# Reshaping an antibody Fv against a Sulfolobaceae biotin/lipoyl-containing protein

The starting design is an antibody Fv that lies across several strands and loops of its target, a biotin/lipoyl-containing protein from Sulfolobaceae. All structures and effects here come from a prediction model, and real binding may differ.

Target: MQVELKVPEDIWPRRRDWGGEVVSVYVKEGNEVNVGDLIAEVEIEKAILKILSQYKGRVVKVLVSEGDKITPGSVIAIIEV

Starting design: VH: QVQLVQSGAEVKKPGSSVKVSCKASGGTFSRSSVSWVRQAPGQGLEWMGWISPVTGNPNYAQKFQGRVIITADESSNTAYMELNSLKSEDTAVYYCAKSGEEEDPNGRPHTTSALGIWGQGTMVTVSS VL: DIVLTQTPLSLPVSLGDQASISCRSSQSLLDSDSNIRFHWYLQKPGQSPKLLIYKVSNRASGVPDRFSGSGSGTDFTLKISRVEAEDLGVYFCSQKRFGSPITFGAGTKLELK

This is the structural model for those sequences.
Amino acid sequence: MQVELKVPEDIWPRRRDWGGEVVSVYVKEGNEVNVGDLIAEVEIEKAILKILSQYKGRVVKVLVSEGDKITPGSVIAIIEV
Amino acid sequence: QVQLVQSGAEVKKPGSSVKVSCKASGGTFSRSSVSWVRQAPGQGLEWMGWISPVTGNPNYAQKFQGRVIITADESSNTAYMELNSLKSEDTAVYYCAKSGEEEDPNGRPHTTSALGIWGQGTMVTVSS
Amino acid sequence: DIVLTQTPLSLPVSLGDQASISCRSSQSLLDSDSNIRFHWYLQKPGQSPKLLIYKVSNRASGVPDRFSGSGSGTDFTLKISRVEAEDLGVYFCSQKRFGSPITFGAGTKLELK
Repeated sequence: MQVELKVPEDIWPRRRDWGGEVVSVYVKEGNEVNVGDLIAEVEIEKAILKILSQYKGRVVKVLVSEGDKITPGSVIAIIEV
Repeated sequence: QVQLVQSGAEVKKPGSSVKVSCKASGGTFSRSSVSWVRQAPGQGLEWMGWISPVTGNPNYAQKFQGRVIITADESSNTAYMELNSLKSEDTAVYYCAKSGEEEDPNGRPHTTSALGIWGQGTMVTVSS
Repeated sequence: DIVLTQTPLSLPVSLGDQASISCRSSQSLLDSDSNIRFHWYLQKPGQSPKLLIYKVSNRASGVPDRFSGSGSGTDFTLKISRVEAEDLGVYFCSQKRFGSPITFGAGTKLELK
């Protein structure tokens, strides 16, 4: 079963009108992840948000790279659980 | 081991355009950005811009905004840089480069933010 | 844009010498995640640049331990404990601070005197 790992919508100070930029990606296709593993870091208004896996599984696809623009709900990766 | 292989040298007239290709060999592009960097003869390195091979979104250095077009074709593992309205000062070696990956102690890769993998360079000569 | 100033621009040495190359940034390179995205590259004659040191002090794969990097904020140093013939070439510093374009220093040519 594949699930989408997304930028959380509820963490942002102002819903849906905020954008960010991917700073780092810490996984590649084929990696296995556990709940709480660091997947990516993003910058929003001079602050770093750490994107952690909500799933235990295998990374099937990574959909962002360093420098990409993101918004709430942007898909970071697809995980097979 | 990914290698970046660039298209061959070109001689161009002022006012024309050039398009340089950069193909991944021995693997596929990672999710790291691809940058284009040029070096005029006897001079230092100058960053031109970068593109995500995943999303196709470019970002350009202000100096080149409006003259450079950076694209990528993930299906062919190839990135391109097109420079328009060529002038004699555009004579340079043009490199593609991408972030290298290092592994942490747990085997997880991460980008170093540094340009760890470089193409062989493409000489572009602009002369009348 | 962030300006990187390298000194010296030319560094004549004998084989076996210790060498030291400095790079100063026009502004702090400390990012909000506490990383410093400052790097060193070596370009040997007729070759593409190669990554030598990333994030101030980390040697890239295959780089000998005679190379070391240090620094903080705005001032960075590359040291070579014992120069060998394969170390000759031009050294560039570089930075990739968030929200800024990548920039390079002008280069330091390490050459035999």

Numbering is sequential along each chain. Binder residues are marked VH or VL, and unmarked residues belong to the target.

CDR-H1 and CDR-H2 cover the stretch from L63 to D68, with VH S52 and VH T55 hydrogen bonding to D68. CDR-H3 lies over Y26 to K28 and extends VH R108 into a salt bridge with D37. VL F98 rests on V23, E43 and I48, while VL K96 pairs with E66. The start serves as the current lead until a variant outranks it.

## Trial 1: VH G100→D and VH R108→S

With these two CDR-H3 changes, predicted affinity decreases, and the model cannot place the Fv reliably. Serine cannot reproduce the arginine's salt bridge to D37, a plausible cost. VH G100 has no stable contact to lose, though replacing glycine may restrict the loop.

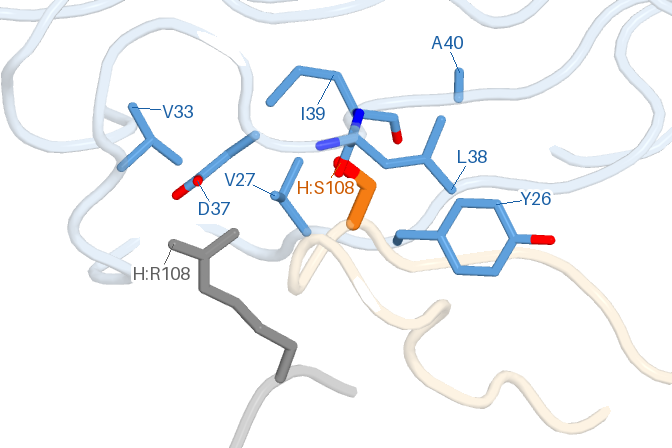
VH R108→S overlaid on the earlier pose near Y26, V27 and D37, with the old side chain gray, the new orange and target residues blue. Here and below, any dashes link polar atoms that lie close in one sampled model; only those that persist from model to model count as bonds in the text.

## Trial 2: VH R108→T and VH P109→K

This neighboring pair is strongly disfavored by the calculation, and no dependable pose emerges. The changes remove both the charge facing D37 and the proline lying against V27 and K28. Lysine may also be unwelcome beside K28.

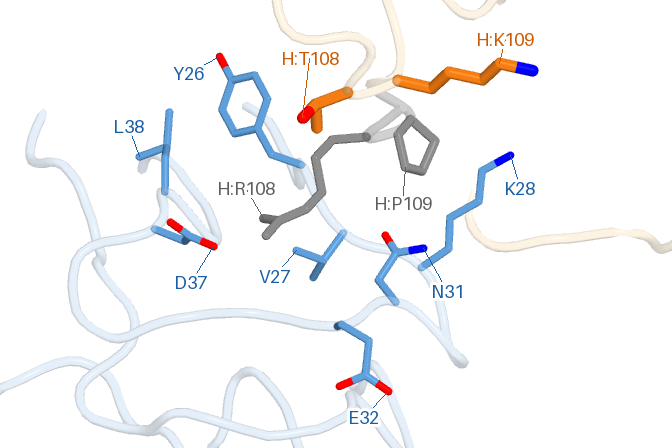
VH R108→T and VH P109→K near V27, K28, E32 and D37.

## Trial 3: VH S32→D and VH T111→S

The variant ranks worse, with an uncertain placement. VH S32 in CDR-H1 has no lasting contact and VH T111 in CDR-H3 only grazes E66, so the old contacts explain little. An added acid near E66 might be repelled.

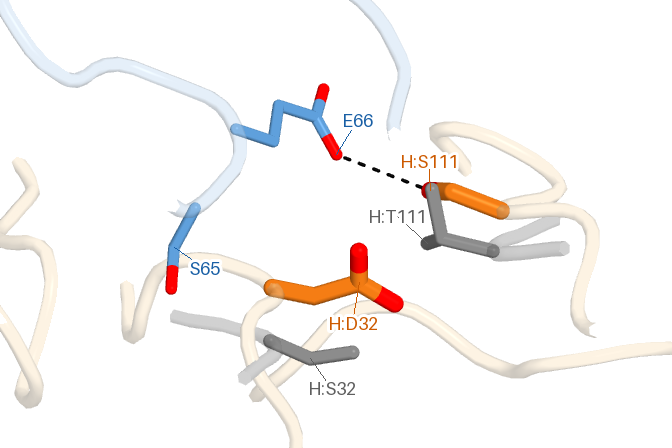
VH T111→S and VH S32→D beside S65 and E66.

## Trial 4: VH R31→I, VH T55→P and VL D33→S

Together these are predicted to be deleterious, leaving the pose unresolved. Proline lacks the hydroxyl that VH T55 offers D68, which may outweigh any relief from removing VL D33's charge near E41. VH R31 only brushes V62 and S65 in the current lead.

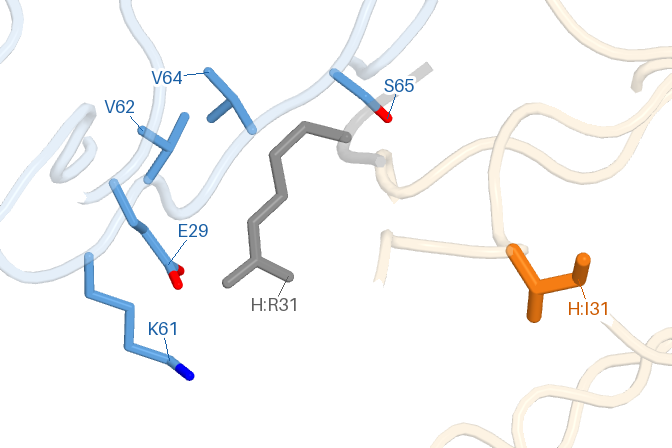
VH R31→I overlaid on the earlier pose near V62, V64 and S65.

## Trial 5: VH S32→N and VL S32→N

The two asparagines are predicted to be neutral. VL N32 in CDR-L1 turns a glancing contact into packing and a backbone hydrogen bond with I48, while VH N32 remains disengaged. The extra contacts bring no clear advantage, and neither change is kept.

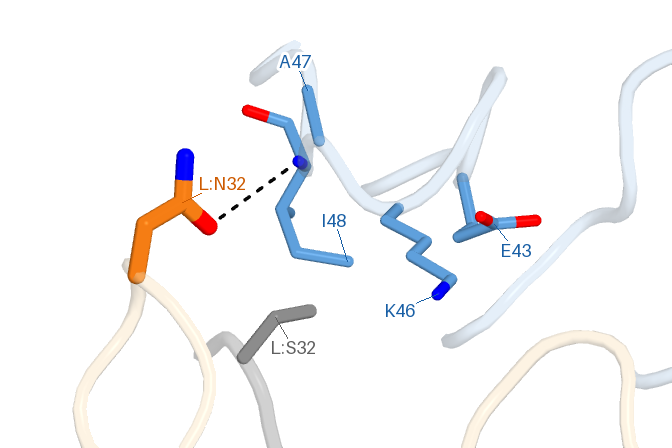
VL S32→N beside E43, K46 and I48.

## Trial 6: VH R31→N and VH T111→Q

Predicted affinity rises sharply, and this variant becomes the current lead. Both original residues only skim the target. Now VH N31 packs against V25 and hydrogen bonds to the backbones of V27 and E66, while VH Q111 bonds to S24 and the V25 backbone and leans on E66. VH S33 also grips E66 more fully, although VL K96 lets go of it.

Amides can both donate and accept hydrogen bonds, which probably suits the exposed backbone here. Their separate contributions are unknown.

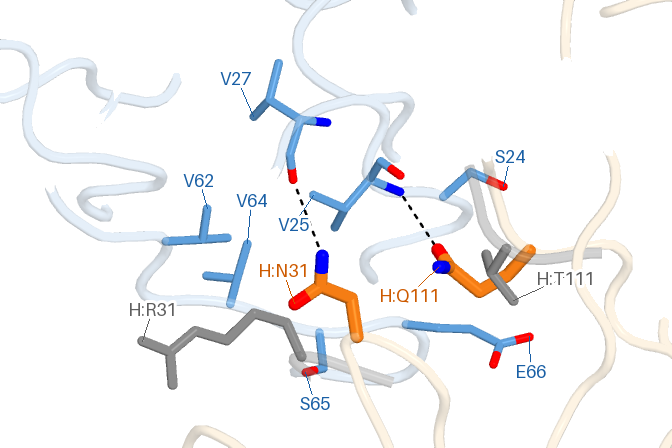
VH R31→N and VH T111→Q among S24, V25, V27 and E66.

## Trial 7: VH S32→H, VH D104→Y and VH Q111→M

This combination ranks far worse and yields no trustworthy pose. Methionine is about as long as glutamine but lacks its amide, so losing polar bonds around S24 and V25 is a likely cause. The other changes put rings at marginal contacts with E66 and Y26.

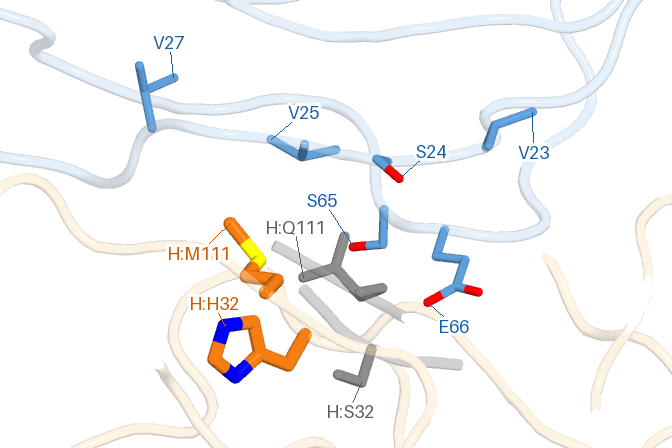
VH Q111→M and VH S32→H near S24, V25 and E66.

## Trial 8: VH R108→A and VH H110→W

Predicted affinity falls steeply, and the Fv's position becomes uncertain. Alanine again forfeits the D37 salt bridge, while tryptophan may be too bulky where VH H110 meets S24 and Y26.

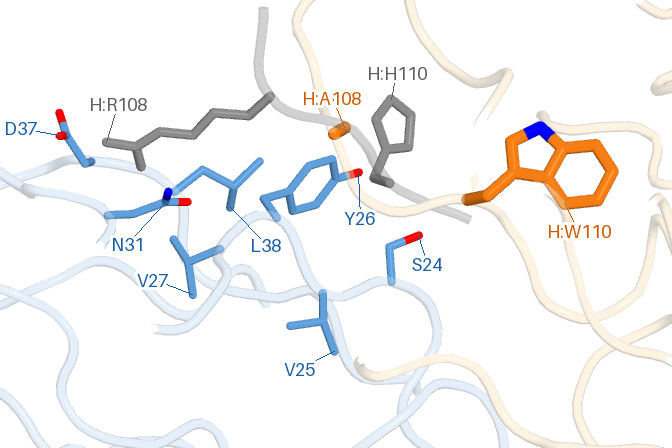
VH R108→A and VH H110→W near S24, Y26 and D37.

## Trial 9: VH R108→Y, VH H110→M and VH S113→H

The calculation strongly disfavors these CDR-H3 changes. Tyrosine keeps the hydrogen bond to the E32 backbone but not the D37 salt bridge, and methionine leaves S24 and Y26. VH H113 gains bonds to V23 and S24, apparently too little compensation, especially as VH N31 loses its contacts with V25 and E66.

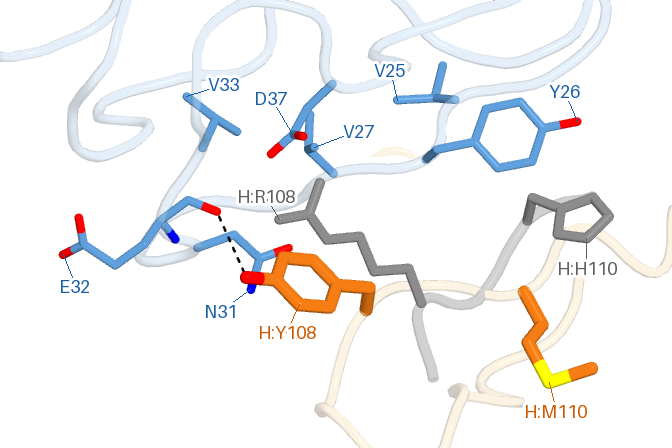
VH R108→Y and VH H110→M near Y26, E32 and D37.

## Trial 10: VH T55→S and VL D31→E

These conservative changes are predicted to be beneficial, and both enter the current lead. Serine keeps the hydrogen bond to D68 while giving up threonine's packing, suggesting that the hydroxyl is the useful part. VL E31 rests on I48 as the aspartate does. New packing of VH N59 on K69 and VL F98 on V22 may account for the gain.

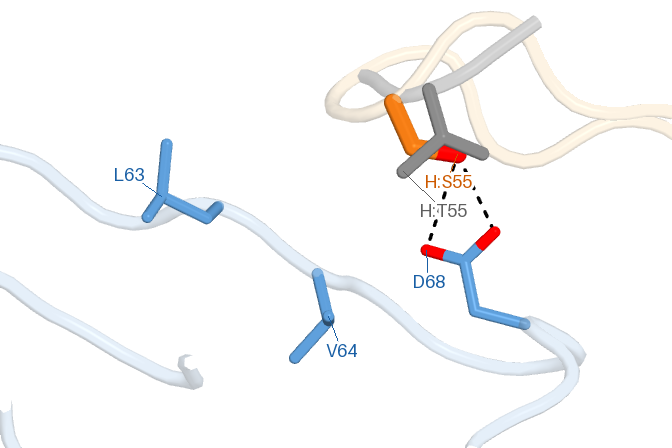
VH T55→S beside L63, V64 and D68.

## Trial 11: VH N31→W, VL D33→I and VL R37→T

Predicted affinity decreases greatly, with no settled pose. Tryptophan probably cannot fit where asparagine nestles against V25 and bonds to V27. The CDR-L1 changes, both near I48, cannot be judged separately.

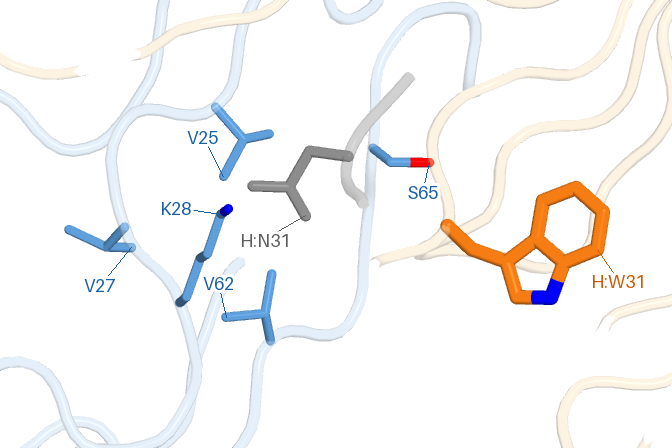
VH N31→W overlaid on the earlier pose near V25, V27 and V62.

## Trial 12: VH V54→H, VH P105→E and VH P109→Y

The variant ranks better, and all three changes pass into the current lead. Histidine extends valine's packing on L63, V64 and S65 to V62, and its backbone now bonds to S65. VH S52 adds contacts nearby, and VH E101 forms a salt bridge with K28. VH E105 stays off the target and VH Y109 hardly reaches it, so histidine is the likeliest contributor, though it is not tested alone.

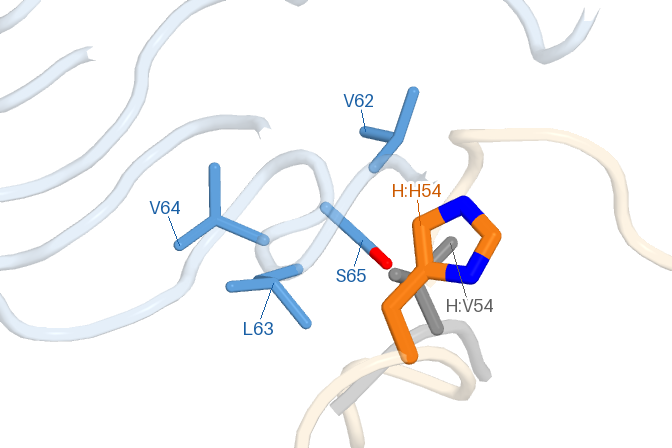
VH V54→H against V62, L63, V64 and S65.

## Trial 13: VH S33→R, VL D33→N and VL G99→A

This set is predicted to be highly deleterious, and the model finds no convincing placement. Arginine might complement E66 in charge, but VH S33 already fits closely against it and probably leaves little room. Alanine could also disturb the VL G99 backbone bond to E21, obscuring any benefit of neutralizing VL D33.

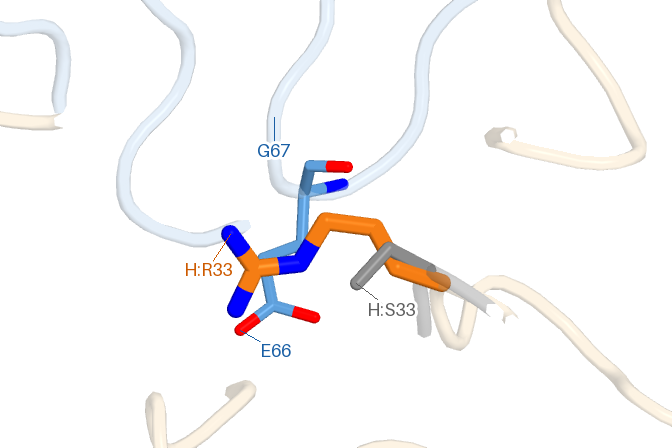
VH S33→R overlaid on the earlier pose beside E66 and G67.

## Trial 14: VH N31→F and VL E31→M

Predicted affinity falls markedly. Phenylalanine packs on K28, V62 and S65 and preserves the backbone bond to E66, but abandons V25 and V27. Neighboring hydrogen bonds from VH S30, VH S33 and VH S52 also disappear. VL M31 adds packing on K46, yet hydrophobic contact seems a poor exchange for this polar network.

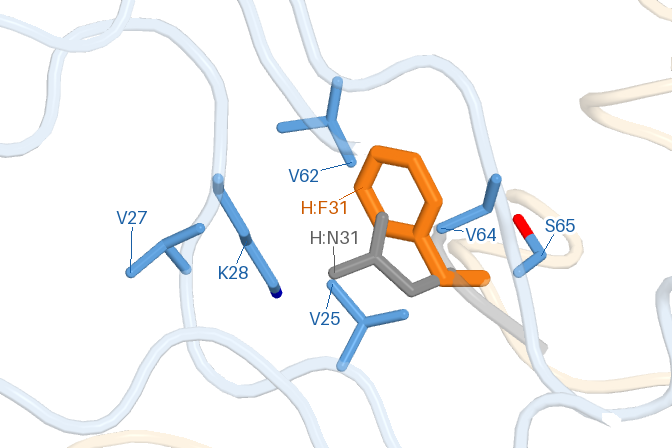
VH N31→F among V25, V27, K28 and V62.

## Trial 15: VH H54→F, VH Y109→V and VH Q111→N

The result ranks much worse. Phenylalanine covers the same residues as histidine without the bond to S65. The shorter VH N111 still reaches the V25 backbone but loses its hydrogen bonds to S24. These losses appear to outweigh VH V109's closer contact with Y26 and K28.

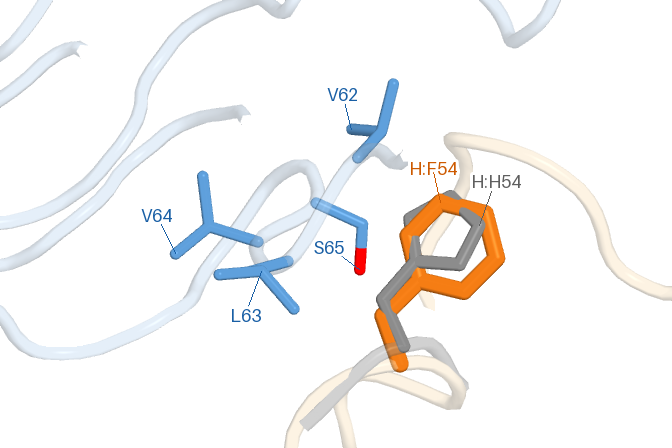
VH H54→F against V62, L63, V64 and S65.

## Trial 16: VH H110→W and VL G99→H

This pair is heavily disfavored by the calculation. Local contacts do not explain why: tryptophan still lies on Y26, and VL H99 keeps the E21 bond while adding one to E43. VH S30, VH W50 and VH S52 each lose a contact, so the added bulk may unsettle the wider fit.

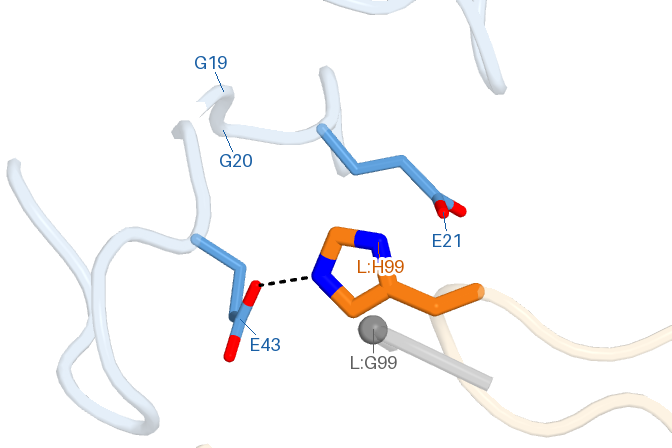
VL G99→H near G20, E21 and E43.

## Trial 17: VH H54→M and VL S32→G

Predicted affinity decreases substantially, and the Fv shifts. Methionine retains only a faint contact with S65, while glycine loses serine's bond to the I48 backbone. VH N31 also disengages from V25 and V27, suggesting that these separate footholds help hold the pose together.

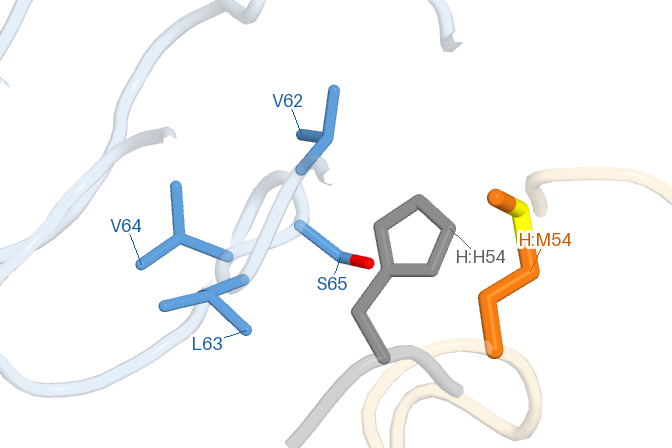
VH H54→M beside V62, L63, V64 and S65.

## Trial 18: VH S55→L and VL K96→L

The two leucines rank far worse and leave the pose in doubt. One removes the hydroxyl bonded to D68, and the other removes VL K96's salt bridge, by now with E21. Both acids probably lose a useful partner.

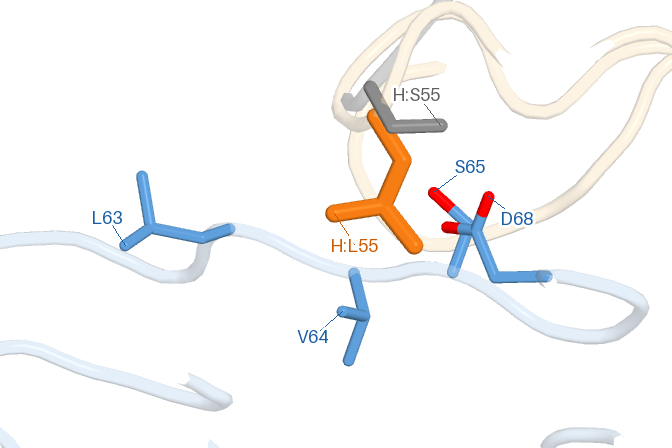
VH S55→L overlaid on the earlier pose near S65 and D68.

## The final design

The best design comes from trial 12, with a confidently modelled interface and much higher predicted affinity than the start. It carries VH R31→N, VH V54→H, VH T55→S, VH P105→E, VH P109→Y, VH T111→Q and VL D31→E.

Final design: VH: QVQLVQSGAEVKKPGSSVKVSCKASGGTFSNSSVSWVRQAPGQGLEWMGWISPHSGNPNYAQKFQGRVIITADESSNTAYMELNSLKSEDTAVYYCAKSGEEEDENGRYHQTSALGIWGQGTMVTVSS VL: DIVLTQTPLSLPVSLGDQASISCRSSQSLLESDSNIRFHWYLQKPGQSPKLLIYKVSNRASGVPDRFSGSGSGTDFTLKISRVEAEDLGVYFCSQKRFGSPITFGAGTKLELK

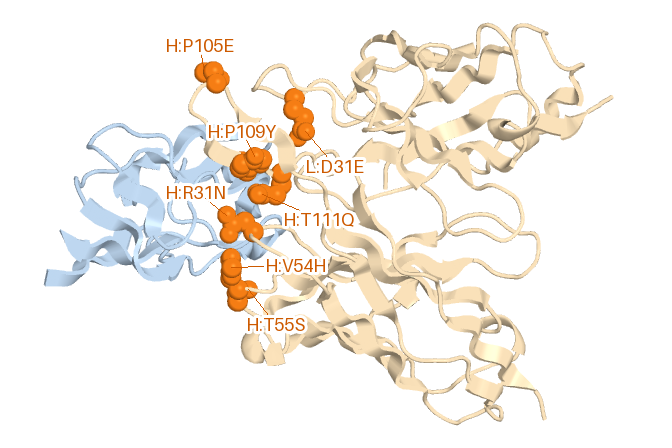
The final complex, with the target pale blue, the binder pale orange and side chains that differ from the start as orange spheres.

## What this target wants

The predictions favor a polar network around S24 to V27 and S65 to D68, though every trial combines changes, so individual preferences are inferred. Asparagine at VH 31 and glutamine at VH 111 engage the target backbone. Small hydroxyl side chains at VH 33, VH 52 and VH 55 serve E66, S65 and D68, and histidine at VH 54 covers V62 to S65.

Around this center, the model favors keeping VH R108 opposite D37, VL K96 opposite E21 and VH H110 on Y26. VH W50 and VL F98 supply aromatic packing but are never varied.

Variants with large hydrophobic residues at VH 31, tryptophan at VH 110 or any replacement tried for VH R108 all rank worse. Above all, the predictions argue against trading well-placed hydrogen bonds and salt bridges for bulk.